The target was a tail fiber assembly protein from Enterobacterales, possibly a single domain of it. The site was a mostly helical surface with loops at either end, and the binder was a 125-residue nanobody. None of these binders was made or tested, so the structures and binding effects are all predictions.

Target sequence: MIKINAEKHRQFLAGQVRKQRDERLSSSDGKMATDSPFDKAAWSTYRQNLRNITEQEGFPEKIIWPIEPR

Starting nanobody, numbered sequentially and not by an antibody scheme: QVQLQESGGGLVQAGGSLRLSCAASGRTDSLDIMGWFRKAPGKEREFVAAIDWIVDRIYYADSVKGRFAFSRDNAKNTVYLQMNSLKPEDTAVYYCVALEIYRTGKGLYGTKLYWGQGTQVTVSS

This is the structural model for those sequences.
């Protein structure tokens, strides 16, 4: 009983993390349109860390969210 | 871990030329991008030119295309900026800048920027 409820809770959390990740990816799409390769690299790295969000050891319960480039 | 030293700045008349150099030392094989920014009084720092070694491409700001040429000497760990047809609006402190992308583990990446101390370029009319 408790294990079944915990697994459903983990699935819910995983869905929320993926949703937030997708929203942050979408909101950063325009940042790749820059003349500066330094800015492009910073945003590309941020987006790669978002794409890898499910690989974090704490996924889905404890996420270290990537910080947006300034 | 990486030190950048600029040289080649100075005073030049409009229409003249200067060649900036940036010598890199330390763990220079870790650098992914290297190039130049400039800062003029009363203006924001501006990208000038760079090489991105990940995609093997050189980039220029629109304001310098056709006038400035970026080059490198891999044997000396040095990049150059040949500045031709200089204008008073090119007056600025020019900084050598480098970027390292590194893996922190577990699918995460970080970035680290390295800045030189800058070299003054002054273009008089």
């Amino acid at each position: 009983m408790i294990k079944i409820n915990a697994e459903k809770h983990r699935q819910f959390l995983a869905g929320q993390v993926r949703k937030q990740r997708d929203e942050r990816l979408s909101s950063s799409d325009g940042k790749m349109a820059t003349d500066s390769p330094f800015d492009k690299a910073a945003w590309s790295t941020y987006r790669q860390n978002l794409r890898n969000i499910t690989e974090q050891e704490g996924f889905p319960e404890k996420i270290i969210w990537p910080i947006e480039p300034r | 871990q990486v030190q950048l030293q600029e040289s080649g700045g100075g005073l030049v008349q409009a229409g003249g030329s200067l060649r900036l150099s940036c010598a890199a030392s330390g763990r220079t094989d870790s650098l992914d991008i290297m190039g130049w920014f400039r800062k003029a009084p009363g203006k924001e720092r501006e990208f000038v030119a760079a090489i991105d070694w990940i995609v093997d491409r050189i980039y220029y700001a629109d304001s310098v295309k056709g006038r400035f040429a970026f080059s490198r000497d891999n044997a000396k760990n040095t990049v150059y900026l040949q500045m031709n047809s200089l204008k008073p609006e090119d007056t600025a402190v020019y900084y050598c800048v480098a970027l390292e992308i590194y893996r922190t583990g577990k699918g995460l990446y970080g970035t680290k920027l390295y800045w030189g101390q800058g070299t003054q370029v002054t273009v008089s009319s």

In the starting model, target Phe38 sat among the nanobody's Ile33, Phe37, Phe47, Ala50, Val97, Leu99 and Leu113, while target Pro37 met binder Ile33, Phe47 and Tyr59. CDR3 ran along the target helix, hydrogen bonding through its backbone to target Asn49 and Asn52. Each mutant was built on the best nanobody so far, the parent sequence, and compared with it.

Leu99Tyr + Leu108Phe was worth a look, because it impaired predicted binding. In CDR3, Leu99 had rested against target Phe38 and Ala41, and Leu108 against target Asn49. The mutant could not be placed reliably. Either ring may have been too bulky, but the two edits could not be separated.

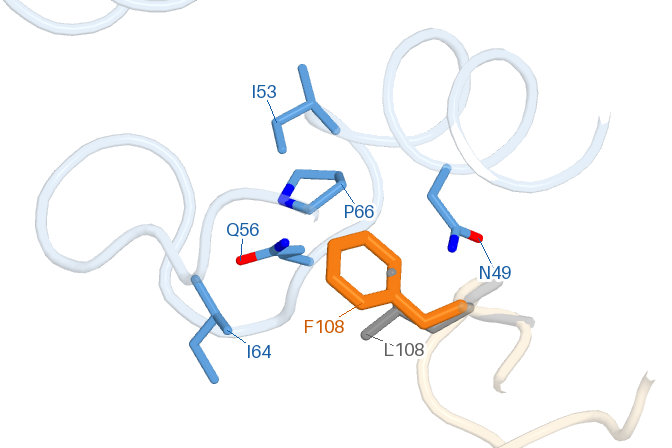
Leu108Phe, with the old side chain in gray, the new one in orange, and target Asn49, Ile53, Gln56, Ile64 and Pro66 in blue. Only one of the repeated predictions is pictured each time, with dashes for its possible hydrogen bonds; the discussion ignores those that don't recur across predictions.

For Ile33Glu, in CDR1, the computed effect on binding was unfavorable. Glutamate kept isoleucine's contacts with target Pro37 and Phe38 and added a hydrogen bond to the Phe38 backbone. Burying a carboxylate in this greasy patch probably cost more than the bond repaid.

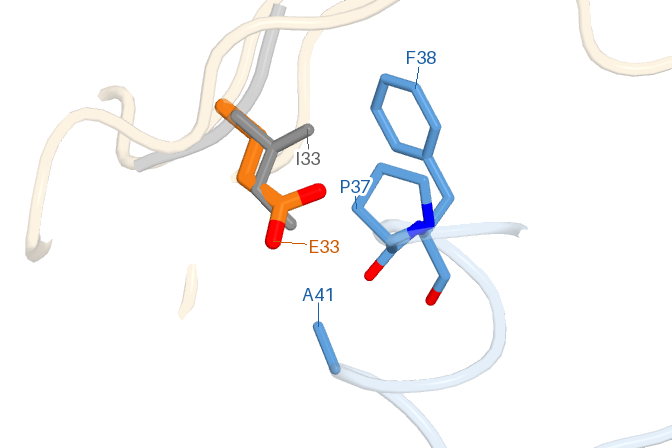
Ile33Glu beside target Pro37, Phe38 and Ala41.

Against the parent sequence, Tyr109Thr + Gly110Ser was predicted to bind far more weakly. Tyr109 had lain against target Gln48, its backbone bonded to target Asn49, and Gly110 had grazed target Thr45. No dependable complex emerged. Losing the ring, glycine's flexibility or both may have unsettled CDR3.

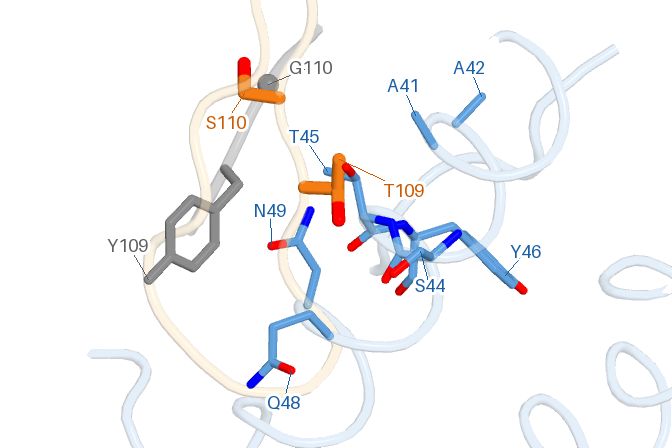
Tyr109Thr + Gly110Ser, laid onto the earlier pose, near target Thr45, Gln48 and Asn49.

Thr104Val + Lys106Asn + Leu108Arg + Thr111Val deserved attention, because it improved predicted binding. Arg108 left target Asn49 to lie against target Gln56 and Ile64, a pairing that suits a long aliphatic stem with a polar tip. Elsewhere in CDR3, Val111 kept the contact with target Thr45, Asn106 only brushed the target, and position 104 had no stable partner. Arg108 changed the contacts most, though this mutant alone could not assign credit. All four edits were carried forward.

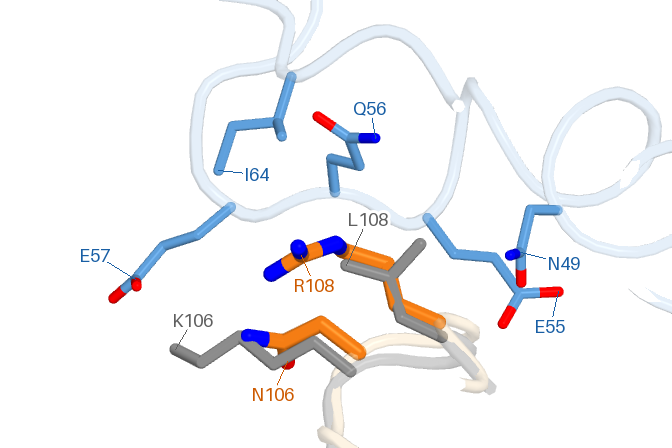
Leu108Arg and Lys106Asn with target Asn49, Glu55, Gln56, Glu57 and Ile64.

The modelled effect of Asn106His on binding was essentially null. Asparagine had skimmed target Glu55, Gln56 and Glu57. Histidine settled against Glu55, but binder Tyr109 lost its contact with target Gln48, perhaps cancelling any gain. The parent sequence stayed.

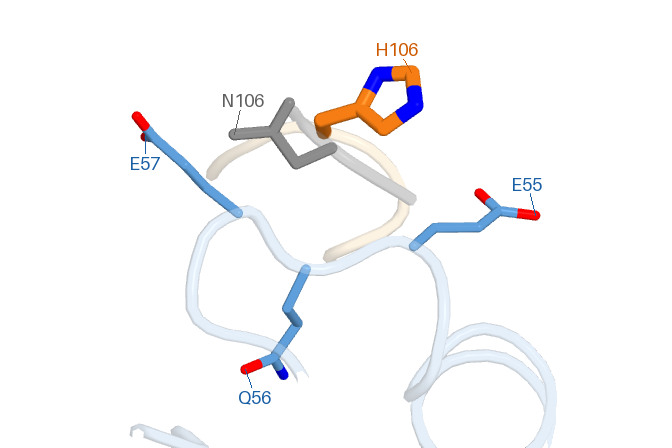
Asn106His near target Glu55, Gln56 and Glu57.

Compared with the parent sequence, Ile33Ala + Glu100Asp + Asn106Tyr + Val111Tyr was expected to bind more weakly. Tyr106 reached target Glu57, Tyr111 added target Ala42, and position 100 remained unengaged. However, Ala33 gave up nearly all the packing on target Pro37 and Phe38, and binder Leu99 lost target Ala41. The new contacts apparently could not make up for a thinner hydrophobic core.

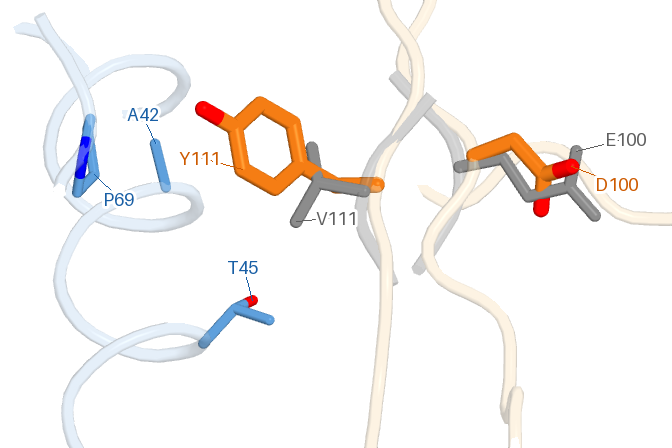
Val111Tyr and Glu100Asp with target Ala42, Thr45 and Pro69.

Ile33Arg was of interest because it left predicted binding about the same. Arginine traded target Phe38 for Ala41, stayed against target Pro37 and hydrogen bonded to its backbone. Its longer stem may have supplied packing while keeping the charge more exposed than glutamate could. It was not kept.

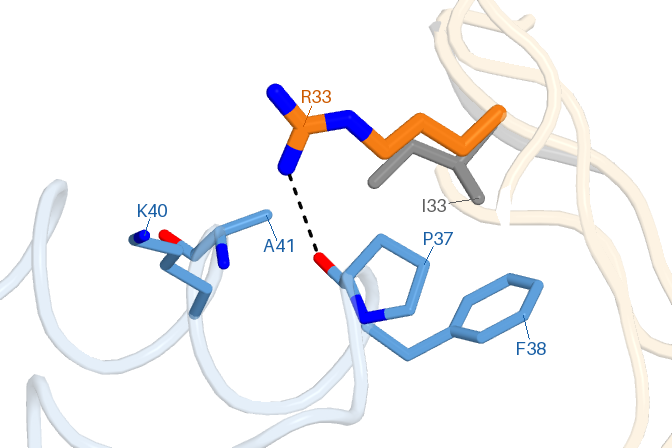
Ile33Arg with target Pro37, Phe38, Lys40 and Ala41.

For Ile101Leu + Arg108Gly, the predicted effect on binding was strongly unfavorable. Leu101 closed on target Thr45 and binder Val111 gained target Ala42, but Gly108 could not reach target Gln56 or Ile64. Binder Gly107 also lost its hydrogen bond to target Asn52, and Tyr109 its hold on target Gln48, suggesting that the whole stretch had loosened.

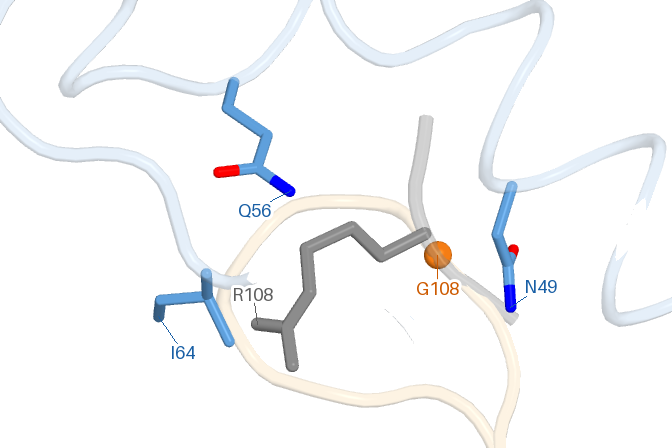
Arg108Gly near target Asn49, Gln56 and Ile64.

Set against the parent sequence, Tyr59Gly was predicted to bind more tightly. This CDR2 tyrosine had leaned on target Pro37, whereas glycine hardly reached target Asp35 or Pro37. Binder Ala50 now packed against Pro37, so removing the ring may have let the surfaces seat more closely. The edit was kept.

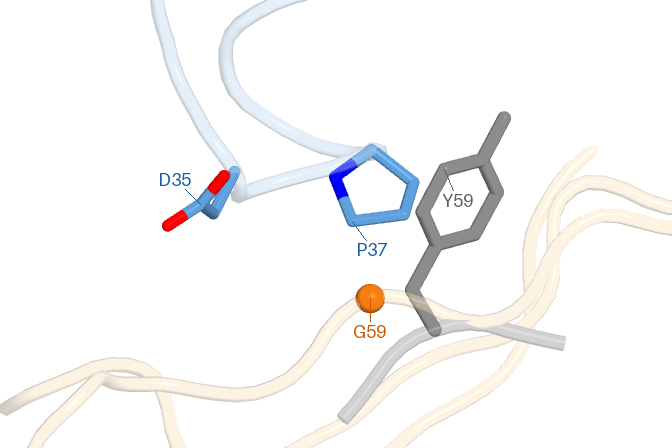
Tyr59Gly beside target Asp35 and Pro37.

Asn106Tyr + Arg108Gly + Lys112Tyr + Leu113Asn merited a look, because it greatly impaired computed binding. The nanobody shifted, none of the four new CDR3 residues held a lasting contact, and binder Ala50 came off target Pro37. Losing arginine's packing on target Gln56 and Ile64 plausibly contributed, as might replacing a leucine at the edge of target Phe38 with a polar residue.

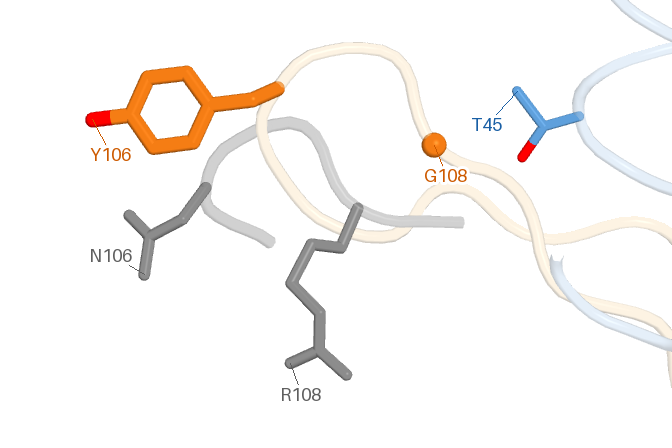
Arg108Gly and Asn106Tyr, with the old binder laid onto the new pose and target Thr45 drawn.

The predicted effect of Ile33Trp on binding was severely unfavorable. Isoleucine had fitted against target Pro37 and Phe38, but the mutant had no trustworthy docked position. The rigid indole was probably too large for that space.

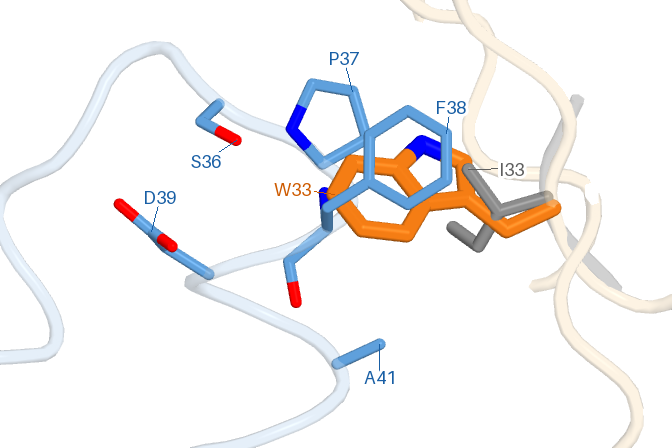
Ile33Trp, laid onto the earlier pose, near target Pro37, Phe38 and Ala41.

Relative to the parent sequence, Asp52Glu + Leu99Phe + Ile101Met + Arg108Leu bound far more weakly in the model. Phe99 added target Ala42 and Met101 met target Thr45, while Glu52 in CDR2 lost a faint touch on target Pro37. Leu108 kept target Ile64 but exchanged Gln56 for Asn49. These contacts did not explain so large a drop, although crowding around target Phe38 was possible.

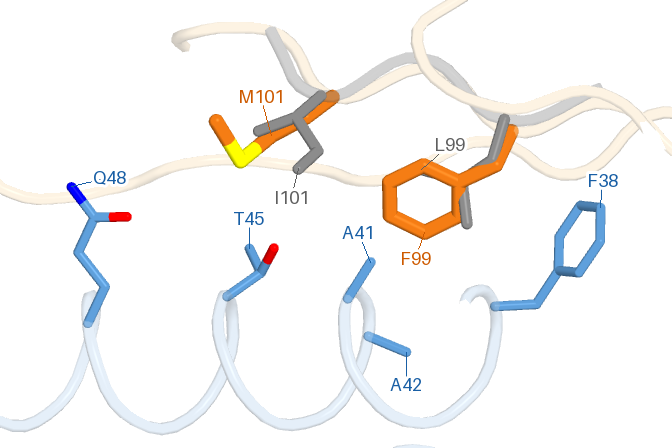
Leu99Phe and Ile101Met with target Phe38, Ala41, Ala42, Thr45 and Gln48.

Leu31Ile + Val55Thr was worth noting, because it improved predicted binding. Neither position, in CDR1 and CDR2 respectively, touched the target consistently before or after, so the contacts offered no explanation. An indirect effect on loop shape was conceivable. Both edits joined the parent sequence.

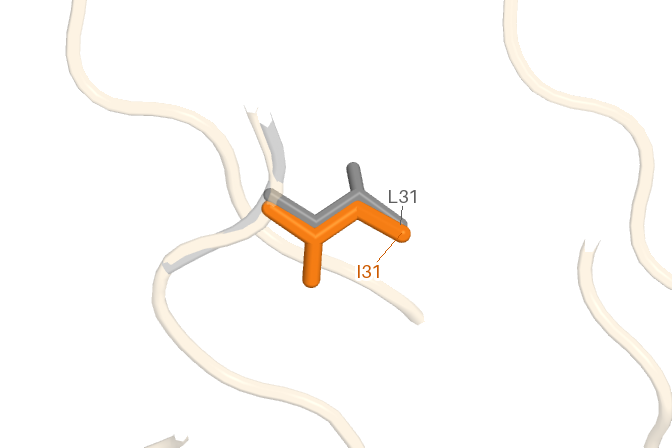
Leu31Ile, with no target residue close enough to draw.

For Tyr109Val, the computed effect on binding was very unfavorable. Valine preserved the contact with target Gln48 and the backbone bond to target Asn49, and even added target Thr45, so no lost partner accounted for it. The ring may have covered more surface, or supported CDR3 better than a short, beta-branched side chain.

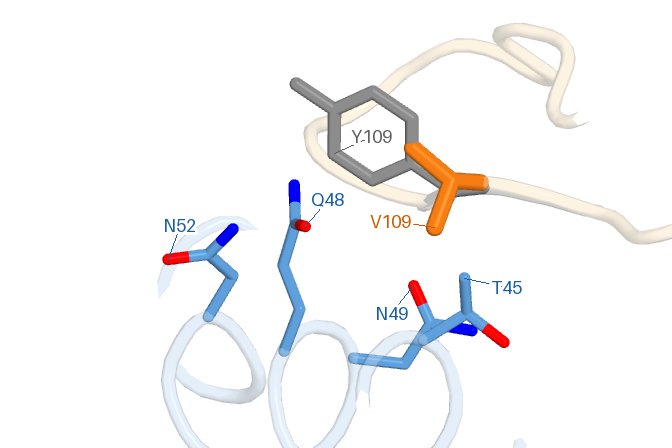
Tyr109Val with target Thr45, Gln48, Asn49 and Asn52.

Beside the parent sequence, Ile33Trp + Tyr109Pro was predicted to bind much more weakly, and it gave no credible complex. Ile33 had covered target Pro37, Phe38 and Ala41, and tryptophan there had already fared badly alone. Proline removed both the ring that lay on target Gln48 and a backbone NH, possibly disrupting the bond to target Asn49.

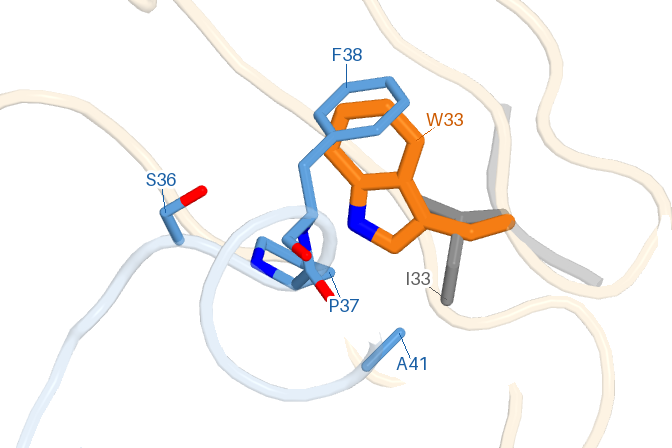
Ile33Trp, laid onto the earlier pose, with target Ser36, Pro37, Phe38 and Ala41.

Ile51Phe deserved a look, because it impaired modelled binding. This CDR2 position lost its marginal touch on target Pro37, and binder Ile33 came away from target Ala41. The larger ring may have disturbed the nanobody's own packing beneath the interface.

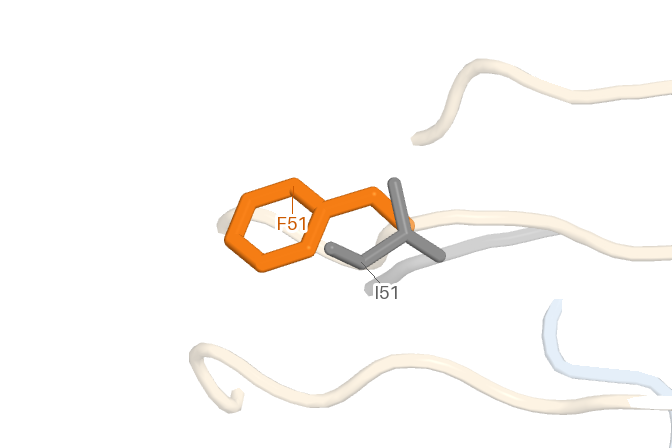
Ile51Phe, with no target residue near enough to show.

The predicted effect of Arg108Glu on binding was unfavorable. Glutamate let go of target Gln56 and Ile64 and only grazed target Asn49. It was probably too short, and its charge may have been poorly suited to the neighborhood of target Glu55 and Glu57.

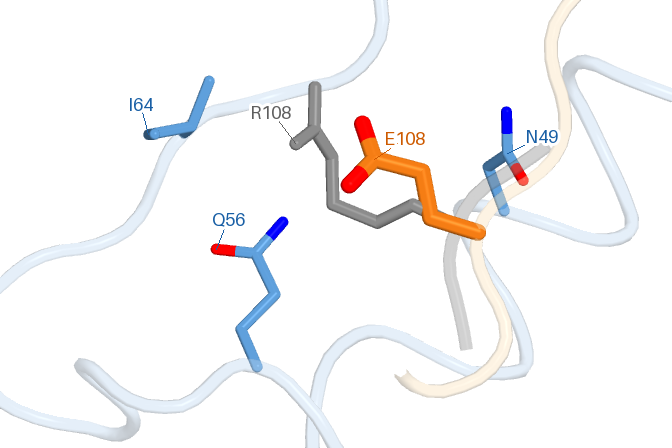
Arg108Glu near target Asn49, Gln56 and Ile64.

Against the parent sequence, Gly35Lys + Ala50Glu was expected to bind far more weakly. Gly35 in CDR1 had just reached target Phe38, and Ala50 in CDR2 had sat against target Pro37 and Phe38. The mutant's placement was uncertain, but two long, charged side chains would presumably crowd the hollow that received the target's ring.

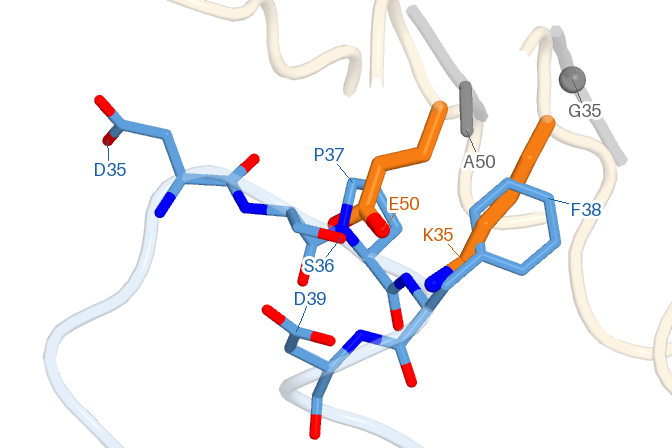
Ala50Glu and Gly35Lys, laid onto the earlier pose, with target Asp35 through Asp39.

Arg108Leu was worth examining, because it impaired predicted binding. Leucine fell back onto target Asn49, leaving target Gln56 and Ile64, and a new contact between binder Asn106 and Gln56 did not compensate. This single reversion supported the view that arginine had contributed to the earlier four-edit gain.

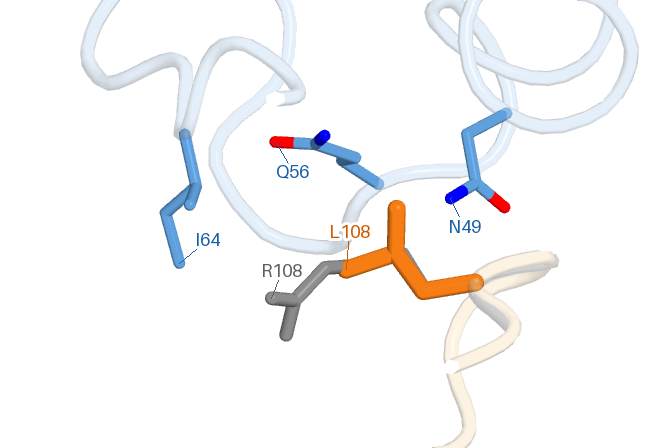
Arg108Leu near target Asn49, Gln56 and Ile64.

The best design carried Leu31Ile + Val55Thr + Tyr59Gly + Thr104Val + Lys106Asn + Leu108Arg + Thr111Val. It was predicted to bind far better than the starting nanobody, with a confidently modelled interface.

Final sequence: QVQLQESGGGLVQAGGSLRLSCAASGRTDSIDIMGWFRKAPGKEREFVAAIDWITDRIGYADSVKGRFAFSRDNAKNTVYLQMNSLKPEDTAVYYCVALEIYRVGNGRYGVKLYWGQGTQVTVSS

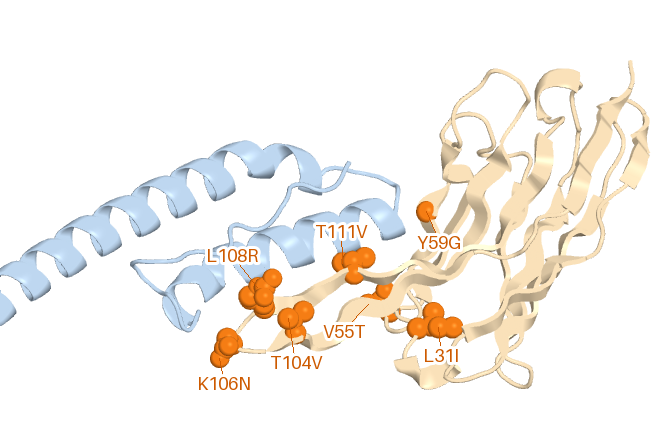
The final complex, with the target in pale blue, the binder in pale orange, and side chains that differ from the start as orange spheres.

Overall, the predictions favored a close-fitting hydrophobic pocket for target Pro37 and Phe38, built from binder Ile33, Phe37, Phe47, Ala50, Val97 and Leu99. They favored keeping binder positions 35 and 50 small, and glycine over tyrosine at 59. Position 33 tolerated arginine but not glutamate or tryptophan, and both mutants with an aromatic at 99 fared worse, though each carried other edits. At the rim, target Asp35 formed a salt bridge with binder Lys65 while remaining near the like-charged binder Asp62.

Along CDR3, the predictions favored Arg108 reaching target Gln56 and Ile64, Tyr109 lying on target Gln48, and backbone hydrogen bonds from Gly107 and Tyr109 to target Asn52 and Asn49, with Val111 against target Thr45. They argued against shortening the side chains at binder positions 108 and 109, enlarging Ile51 to phenylalanine, or forcing bulk and charge into the pocket for target Phe38.